Edits to a nanobody against a bacterial STAS domain

The binder covered a surface formed by the target's N-terminal stretch, the adjoining strands, one side of a helix and the C-terminal tail. The target was a STAS domain-containing protein from Alphaproteobacteria, and the binder was a 125-residue nanobody. All structures and effects on binding described here came from prediction, and none was measured.

Target sequence: MRKERHMNRLVALPERLDHDAARDLHAELAIHRGFNLVIDGSSVRVVGALAAQVLVAAARDWGVQNTTLSVATSIAMKSDLERLGVLDELSIQEAI

Starting nanobody: QVQLVESGGGVVQPGRSLRLSCAASGSISSIWEIGWYRQAPGKQRELVASILIRMVRINYADSVKGRFTISRDNSKNTMYLQMNSLKPEDTAVYYCYAQTVEKGGGPFPRQNGYWGQGTQVTVSS

Here is the predicted structure of the unmutated complex.
């Protein structure tokens, strides 16, 4: 049946984006492919390198799909992404 | 877990205004998006306006920008759609909707969608 494809989708991130979470994140993002997506990282306390790479790959894939992917970051998440050198690859939104 | 009740629909002449209300109850703290869709006879349901609560981001359909305004009164757990300069093509059933994010069995919270019963808006001379 037809879905409301223009409806926003959300992926809420866990506090720790470690190696195991990176694999689960990849699978979770795939569910939402083809939809505009908001990633809620407001609760994130730490971002590992693999999870950061998953986010960057997703941002590029959503761009190719002509769909939007935006990331709301906590202070800690933004700091980790900056330290990992990937912050500029993501469309960052302020979270309240 | 979330109940939505719309009100404020009616019949009005072109150029007039209406304000729709959507009262939310239940597990409302888990709502991350709330908004309005509409469905005209024979057409697919389409987005009118939405609020992404945690990001303070408001989206509007191009067809209503500048005429419609979505807002919230958190003290009453009520969302409003102010509809100005109404046109016959705005005639539709307007549905309030909300999406929640709840803890699930997996590593990521689950999303659930809730719809109100709908309120008819008719714009005709």
């Amino acid at each position: 049946m037809r879905k409301e494809r223009h409806m926003n989708r959300l992926v809420a991130l866990p506090e720790r984006l470690d190696h195991d979470a990176a694999r689960d994140l990849h699978a979770e993002l795939a569910i939402h492919r083809g939809f505009n997506l908001v990633i809620d990282g407001s609760s994130v306390r730490v971002v590992g390198a693999l999870a950061a790479q998953v986010l960057v790959a997703a941002a590029r894939d959503w761009g190719v799909q002509n769909t939007t992917l935006s990331v709301a970051t906590s202070i800690a998440m933004k700091s980790d992404l900056e330290r990992l050198g990937v912050l500029d690859e993501l469309s960052i939104q302020e979270a309240i | 877990q979330v109940q939505l009740v719309e009100s404020g629909g009616g019949v009005v002449q072109p150029g007039r205004s209406l304000r729709l209300s959507c009262a939310a109850s239940g597990s409302i703290s888990s709502i991350w998006e709330i908004g309005w869709y509409r469905q005209a006879p024979g057409k697919q349901r389409e987005l009118v306006a939405s609020i992404l609560i945690r990001m303070v981001r408001i989206n509007y359909a191009d067809s209503v920008k500048g005429r419609f305004t979505i807002s919230r009164d958190n003290s009453k757990n009520t969302m409003y759609l102010q509809m100005n300069s109404l046109k016959p093509e705005d005639t539709a059933v307007y549905y309030c909707y909300a999406q929640t994010v709840e803890k699930g069995g997996g590593p990521f919270p689950r999303q659930n969608g809730y719809w109100g019963q709908g309120t008819q808006v008719t714009v005709s001379s």

Residues were numbered sequentially along each chain, not by an antibody scheme. Each variant was built on the best design so far, called the working design, and compared with it.

The first variant combined Arg57→Glu in CDR2 with Pro109→Gly in CDR3. Arg57 had rested against target Gln93, and Pro109 against target Ala12. Predicted binding was improved, and this became the working design. Glu57 only grazed Gln93 and Gly109 held no lasting contact, but binder Glu33 and Leu52 settled against target Asn8, while binder Met55 shifted from target Asp40 toward Gln93. The benefit may have come from this resettling, though it could not be assigned to either edit.

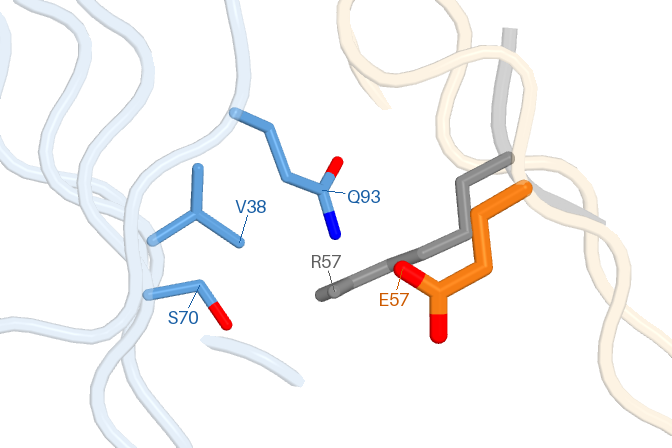
Arg57→Glu near target Val38, Ser70 and Gln93, with the old side chain in gray, the new one in orange and target residues in blue. Only one of the repeated predictions is pictured each time, with dashes for its possible hydrogen bonds; the text follows the consensus of the predictions, so the two can differ.

Gln99→Asp changed a CDR3 residue that lay against target Met7 and hydrogen-bonded to the backbone of target Asn8. The variant underperformed in silico. Asp99 formed a salt bridge with target Lys3 but kept neither original contact, and binder Leu52 left Asn8. A charge pair near the chain's end was probably poor compensation for glutamine's longer reach and its ability to donate a hydrogen bond.

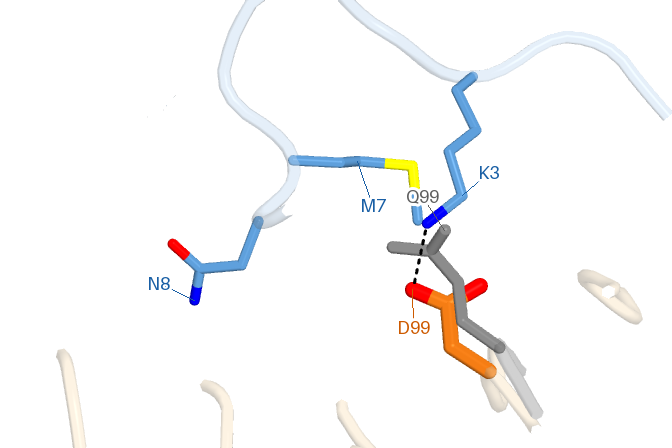
Gln99→Asp with target Lys3, Met7 and Asn8.

Glu33→Gln in CDR1 was paired with Arg54→Gln in CDR2. Glu33 had hydrogen-bonded to target Asn8, and Arg54 had formed a salt bridge with target Asp40. Predicted binding was much weaker, and the model could not place the nanobody reliably. Both edits removed a charge from a polar contact, but their separate effects were unresolved.

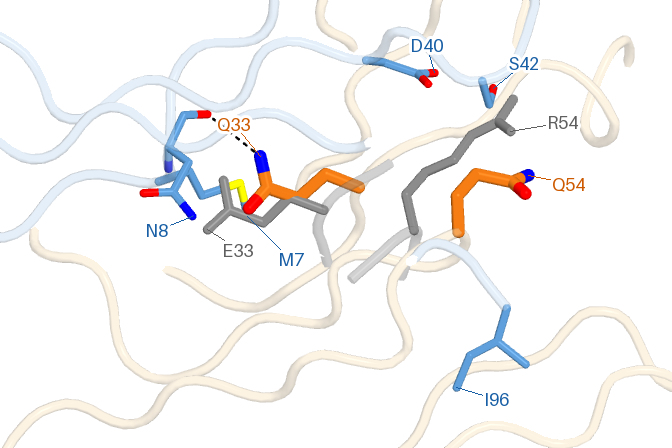
Arg54→Gln and Glu33→Gln with target Met7, Asn8, Asp40, Ser42 and Ile96.

Leu52→Ser and Glu57→Ala shortened two CDR2 side chains, the first lying against target Asn8 and the second just reaching target Gln93. This pair reduced predicted binding. Neither replacement stayed in contact with the target, although binder Phe108 picked up target Leu13. Losing leucine's bulk beside Asn8 seemed the likelier cause, given how little Glu57 had touched.

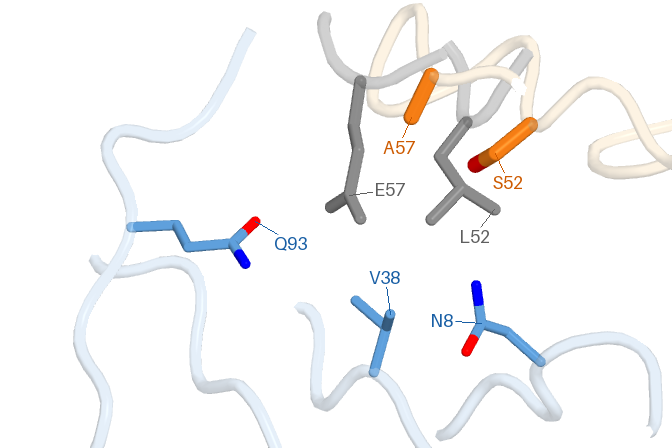
Leu52→Ser and Glu57→Ala with target Asn8, Val38 and Gln93.

Arg54→Leu, made alone, replaced the CDR2 partner in the salt bridge with target Asp40. It outperformed the working design in silico and was carried forward. Leu54 lay against target Asp40 and Ala72, and its backbone hydrogen-bonded to that of target Ile96. Binder Leu52 reached target Val38, while Lys103 in CDR3 took over the salt bridge to Asp40 and hydrogen-bonded to target Ser42. Leucine apparently suited the nonpolar surface around Ala72 while leaving the acid available to another partner. Position 54 therefore did not need a positive charge.

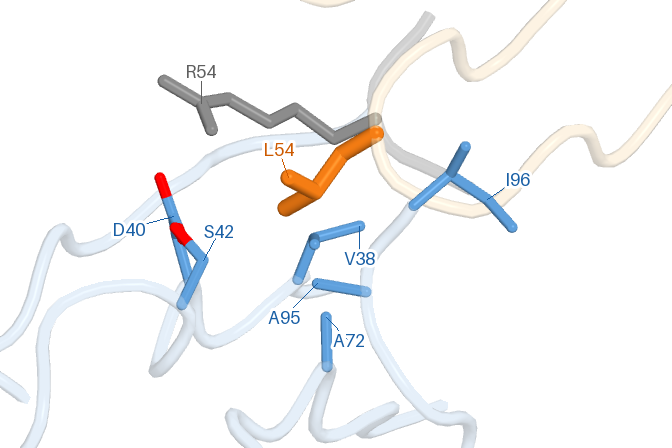
Arg54→Leu with target Val38, Asp40, Ser42, Ala72, Ala95 and Ile96.

The next variant carried Phe108→Gln and Tyr114→His, both in CDR3. Phe108 had nestled among target Val11, Pro14, Asp24, Leu25 and Glu28, with a backbone hydrogen bond to the backbone of Ala12; Tyr114 had no persistent contact. Predicted binding fell sharply, leaving no trustworthy model of the complex. A polar amide was plausibly a poor substitute for the ring between strand and helix, though an indirect effect of His114 remained possible.

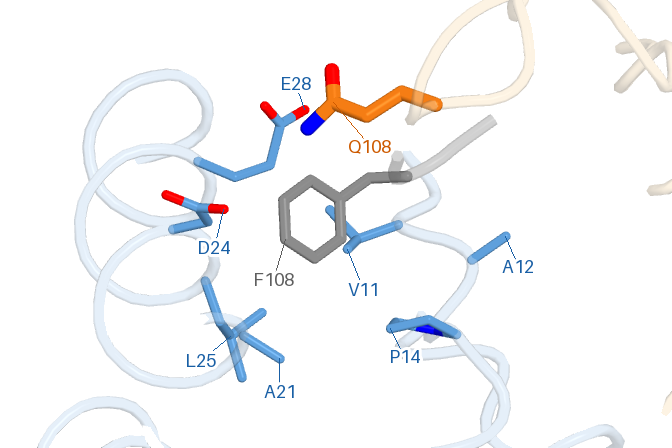
Phe108→Gln, overlaid on the working design's pose, with target Val11, Ala12, Pro14, Asp24, Leu25 and Glu28.

Met55→Leu altered a CDR2 residue that spanned target Val38, Ser70, Ala72 and Gln93. Predicted binding was essentially unchanged, and methionine was retained. Leu55 covered the same residues and added a hydrogen bond from its backbone to Gln93, while the binder's Leu52 lost target Val38 and its Leu54 lost the backbone bond to target Ile96. Either medium-sized hydrophobic side chain seemed adequate here.

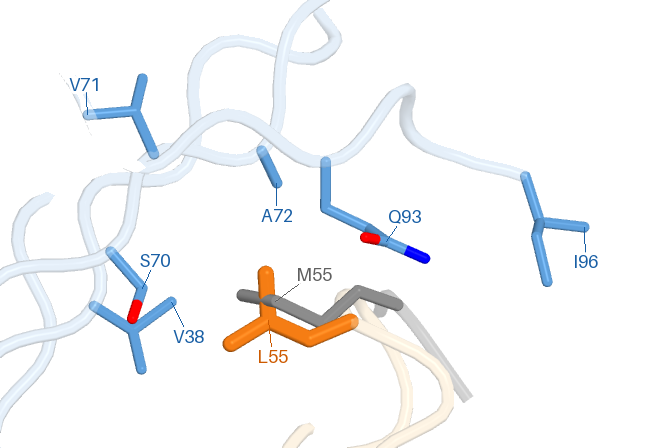
Met55→Leu with target Val38, Ser70, Ala72, Gln93 and Ile96.

Met55→Leu was then combined with Phe108→His, changing both the contact around target Val38 and Ala72 and the ring between target Val11 and Leu25. The variant underperformed badly in silico. Leu55 kept most of methionine's contacts, but His108 made only a hydrogen bond from its backbone to target Glu28. The losses seen with Leu55 alone recurred, and binder Lys103 also lost its salt bridge. Because Leu55 had been neutral by itself, histidine was the probable cause, its smaller, polar ring apparently unable to hold the largely hydrophobic site.

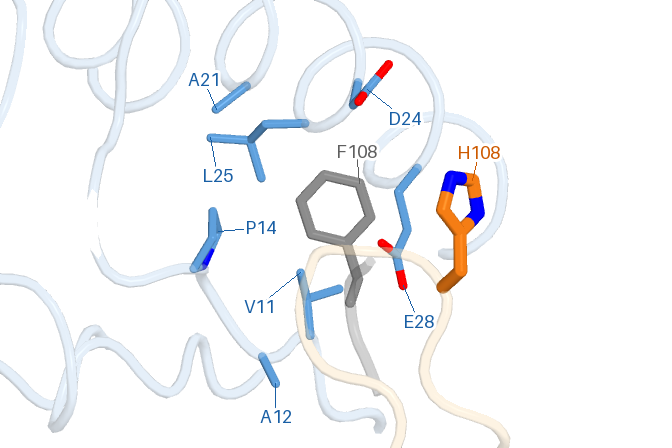
Phe108→His with target Val11, Ala12, Pro14, Asp24, Leu25 and Glu28.

Lys103→Ile exchanged the CDR3 lysine that paired with target Asp40 and hydrogen-bonded to target Ser42 and Ser43. Predicted binding was weaker. Ile103 merely brushed target Ala12, and a contact gained between framework Leu47 and target His6 did not make up the difference. An acid and neighboring hydroxyls presumably favored a long, positively charged donor over a branched hydrocarbon.

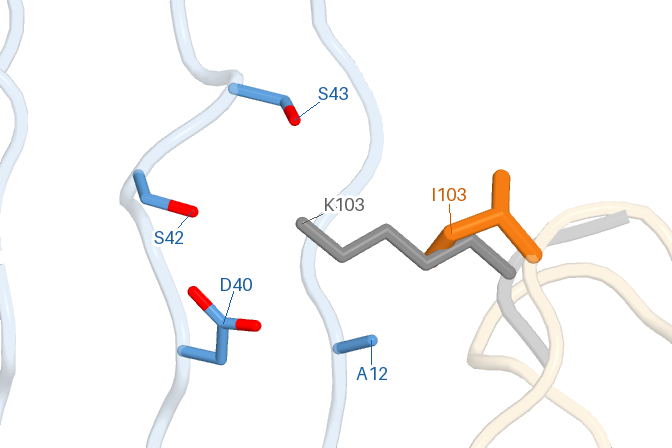
Lys103→Ile with target Ala12, Asp40, Ser42 and Ser43.

Gln99→Trp and Phe108→Val were made together in CDR3, at the residue touching target Met7 and Asn8 and at the ring reaching from target Val11 to the helix. The result was a large drop in predicted binding, with no dependable placement of the binder. Tryptophan may have crowded the N-terminal stretch, and valine may have been too short to fill the ring's site. Either could have been enough.

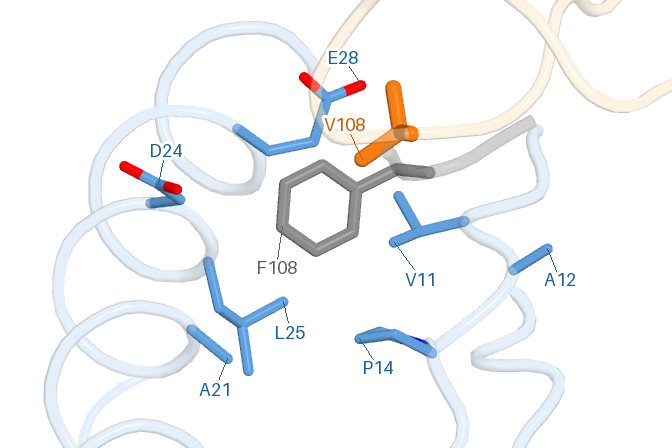
Phe108→Val, overlaid on the working design's pose, with target Val11, Ala12, Pro14, Asp24, Leu25 and Glu28.

Another variant joined Val56→Arg, at a CDR2 position resting on target Ile96, with Phe108→Tyr in the site beside target Pro14 and Leu25. Predicted binding was reduced. Arg56 still met Ile96, and Tyr108 preserved all of phenylalanine's contacts while adding a hydrogen bond to the backbone of Leu25. The contacts did not explain the decline. Burying a hydroxyl or putting a charge beside isoleucine might have carried a cost, but the two were not separated.

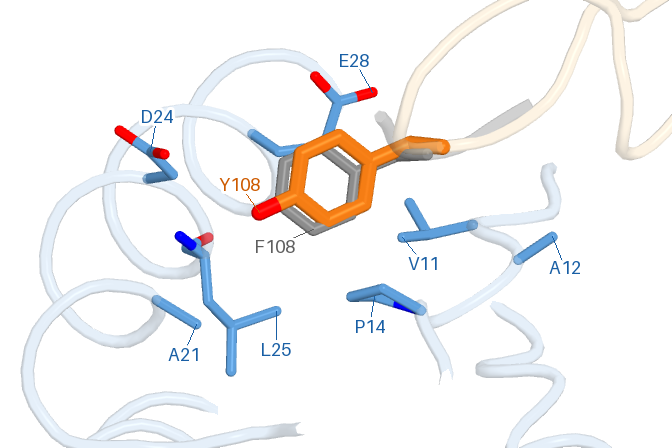
Phe108→Tyr with target Val11, Ala12, Pro14, Asp24, Leu25 and Glu28.

Pro107→Gly removed a CDR3 ring that lightly touched target Ala12 and Pro14. The variant performed on a par with the working design in silico and was not kept. Gly107 still skimmed Ala12; elsewhere, framework Tyr37 gained target His6 and binder Lys103 lost its bond to target Ser43. Proline's rigidity appeared to matter little at this peripheral position.

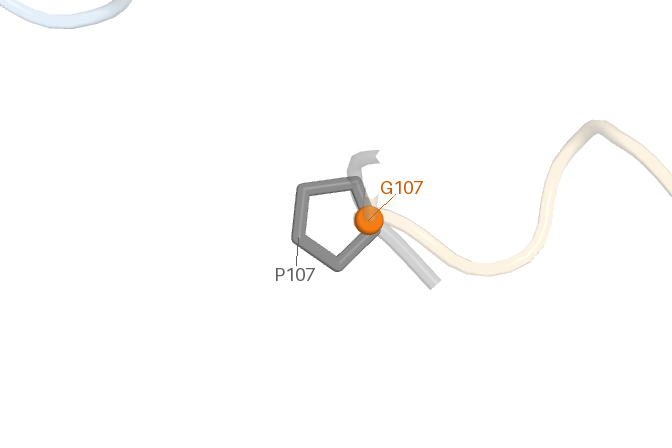
Pro107→Gly, with no target residue close enough to be drawn.

Trp32→Thr in CDR1 came with Gly109→Phe in CDR3. Trp32 had lain along target Asn8, Arg9 and Leu10, whereas Gly109 had only slight contact with target Ala12. Predicted binding was greatly reduced, and the model settled on no convincing arrangement. Threonine could hardly have covered the same stretch as an indole, and a bulky residue at 109 may also have disturbed the loop.

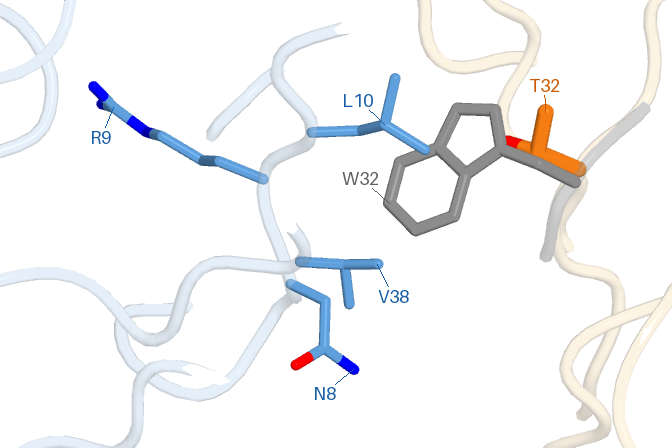
Trp32→Thr, overlaid on the working design's pose, with target Asn8, Arg9, Leu10 and Val38.

Val56→Gln and Gly113→Ile changed the CDR2 contact with target Ile96 and a CDR3 residue at the fringe of target Met1. Predicted binding stayed about level, so neither edit was adopted. Gln56 remained against Ile96 and Ile113 reached target Met7, while binder Leu54 lost its backbone bond to Ile96. Both positions seemed tolerant, unless a gain and a loss had cancelled.

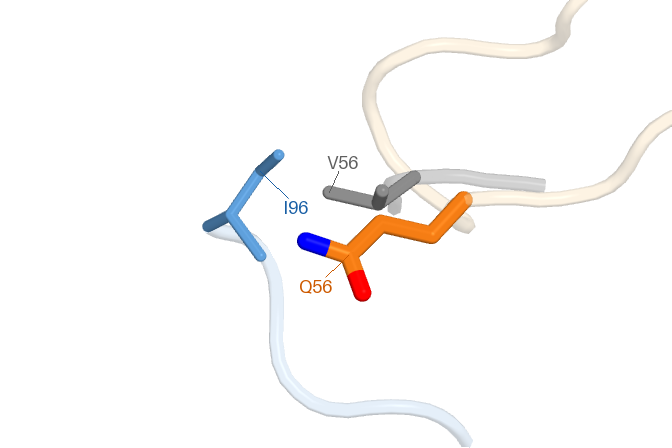
Val56→Gln beside target Ile96.

Val101→Ala trimmed a CDR3 side chain that sat against target Leu10. Predicted binding was far weaker. Ala101 scarcely reached Leu10, binder Gln99 lost target Met7, and binder Lys103 lost its interactions with target Asp40 and Ser42. The spread of these losses suggested that valine's small hydrophobic contact also positioned the surrounding loop.

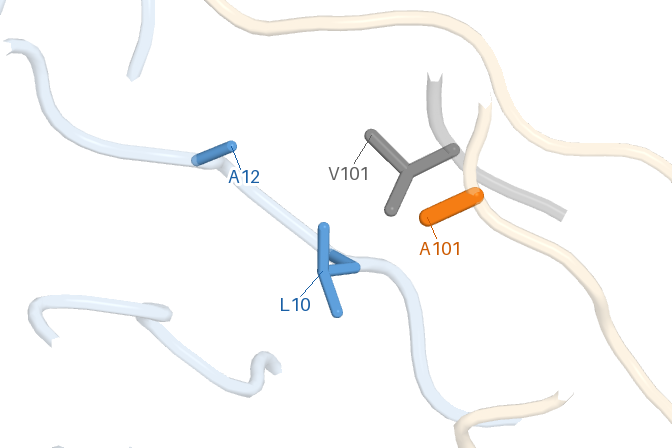
Val101→Ala with target Leu10 and Ala12.

Ile53→Leu in CDR2 and Asn112→Tyr in CDR3 changed residues that had no consistent contact with the target. With them, predicted binding was stronger, and the variant became the working design. Leu53 only just touched target Ile96, and Tyr112 made no lasting contact. The interface offered no clear explanation; an effect of either edit on loop shape was one possibility.

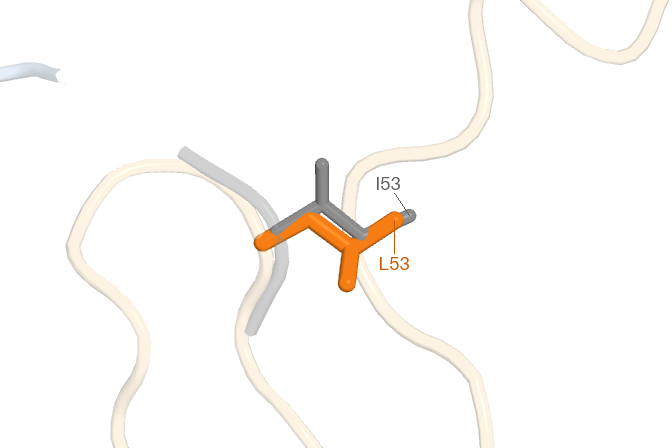
Ile53→Leu, with no target residue near enough to be shown.

Tyr97→Trp and Gly109→Arg enlarged two CDR3 residues, one lying against target Met7 and the other just touching target Ala12. This variant underperformed by a wide margin in silico. Trp97 kept the Met7 contact, and Arg109 only grazed target Ala12 and Asp40. Binder Tyr37 and Pro107 gained contacts with target His6 and Pro14, respectively, but binder Gln99 lost Met7. Crowding around Met7 or strain at position 109 may have been responsible, although the modest contact changes did not account for so large a fall.

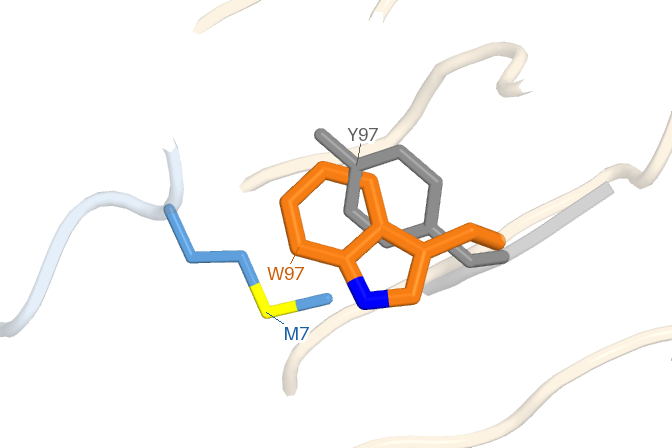
Tyr97→Trp beside target Met7.

The best design overall carried Ile53→Leu, Arg54→Leu, Arg57→Glu, Pro109→Gly and Asn112→Tyr. Its predicted binding was much stronger than that of the starting nanobody, and its interface was modelled with confidence.

Final nanobody: QVQLVESGGGVVQPGRSLRLSCAASGSISSIWEIGWYRQAPGKQRELVASILLLMVEINYADSVKGRFTISRDNSKNTMYLQMNSLKPEDTAVYYCYAQTVEKGGGPFGRQYGYWGQGTQVTVSS

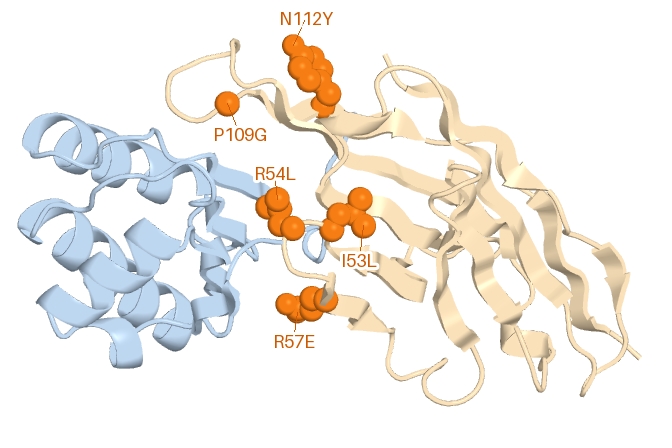
The final complex, with the target in pale blue, the binder in pale orange and side chains that differ from the start as orange spheres.

The predictions favored a binder that gripped the target's N-terminal stretch and first strand, with Trp32 along target Asn8 to Leu10, Val101 against target Leu10, and Tyr97 and Gln99 around target Met7. Binder Glu33 and Gln99 supplied hydrogen bonds to target Asn8, and Gln111 to the backbone of target Leu10. Between that strand and the helix, the preferred residue was Phe108, a large nonpolar ring; every variant replacing it did worse, though each carried a second edit. In CDR2, the predictions favored hydrophobic side chains at 52, 54 and 55 over the surface around target Val38 and Ala72. Lysine at 103 was preferred to isoleucine near target Asp40, although its salt bridge was not among the final model's main contacts.

The predictions argued against shrinking Val101 or making Gln99 a short acid. Less directly, they disfavored small replacements for Trp32 or Leu52, polar or small residues at 108, and bulky ones at 109. An added hydrogen bond or salt bridge was not by itself a sign of stronger predicted binding, particularly when it came at the expense of close nonpolar contact.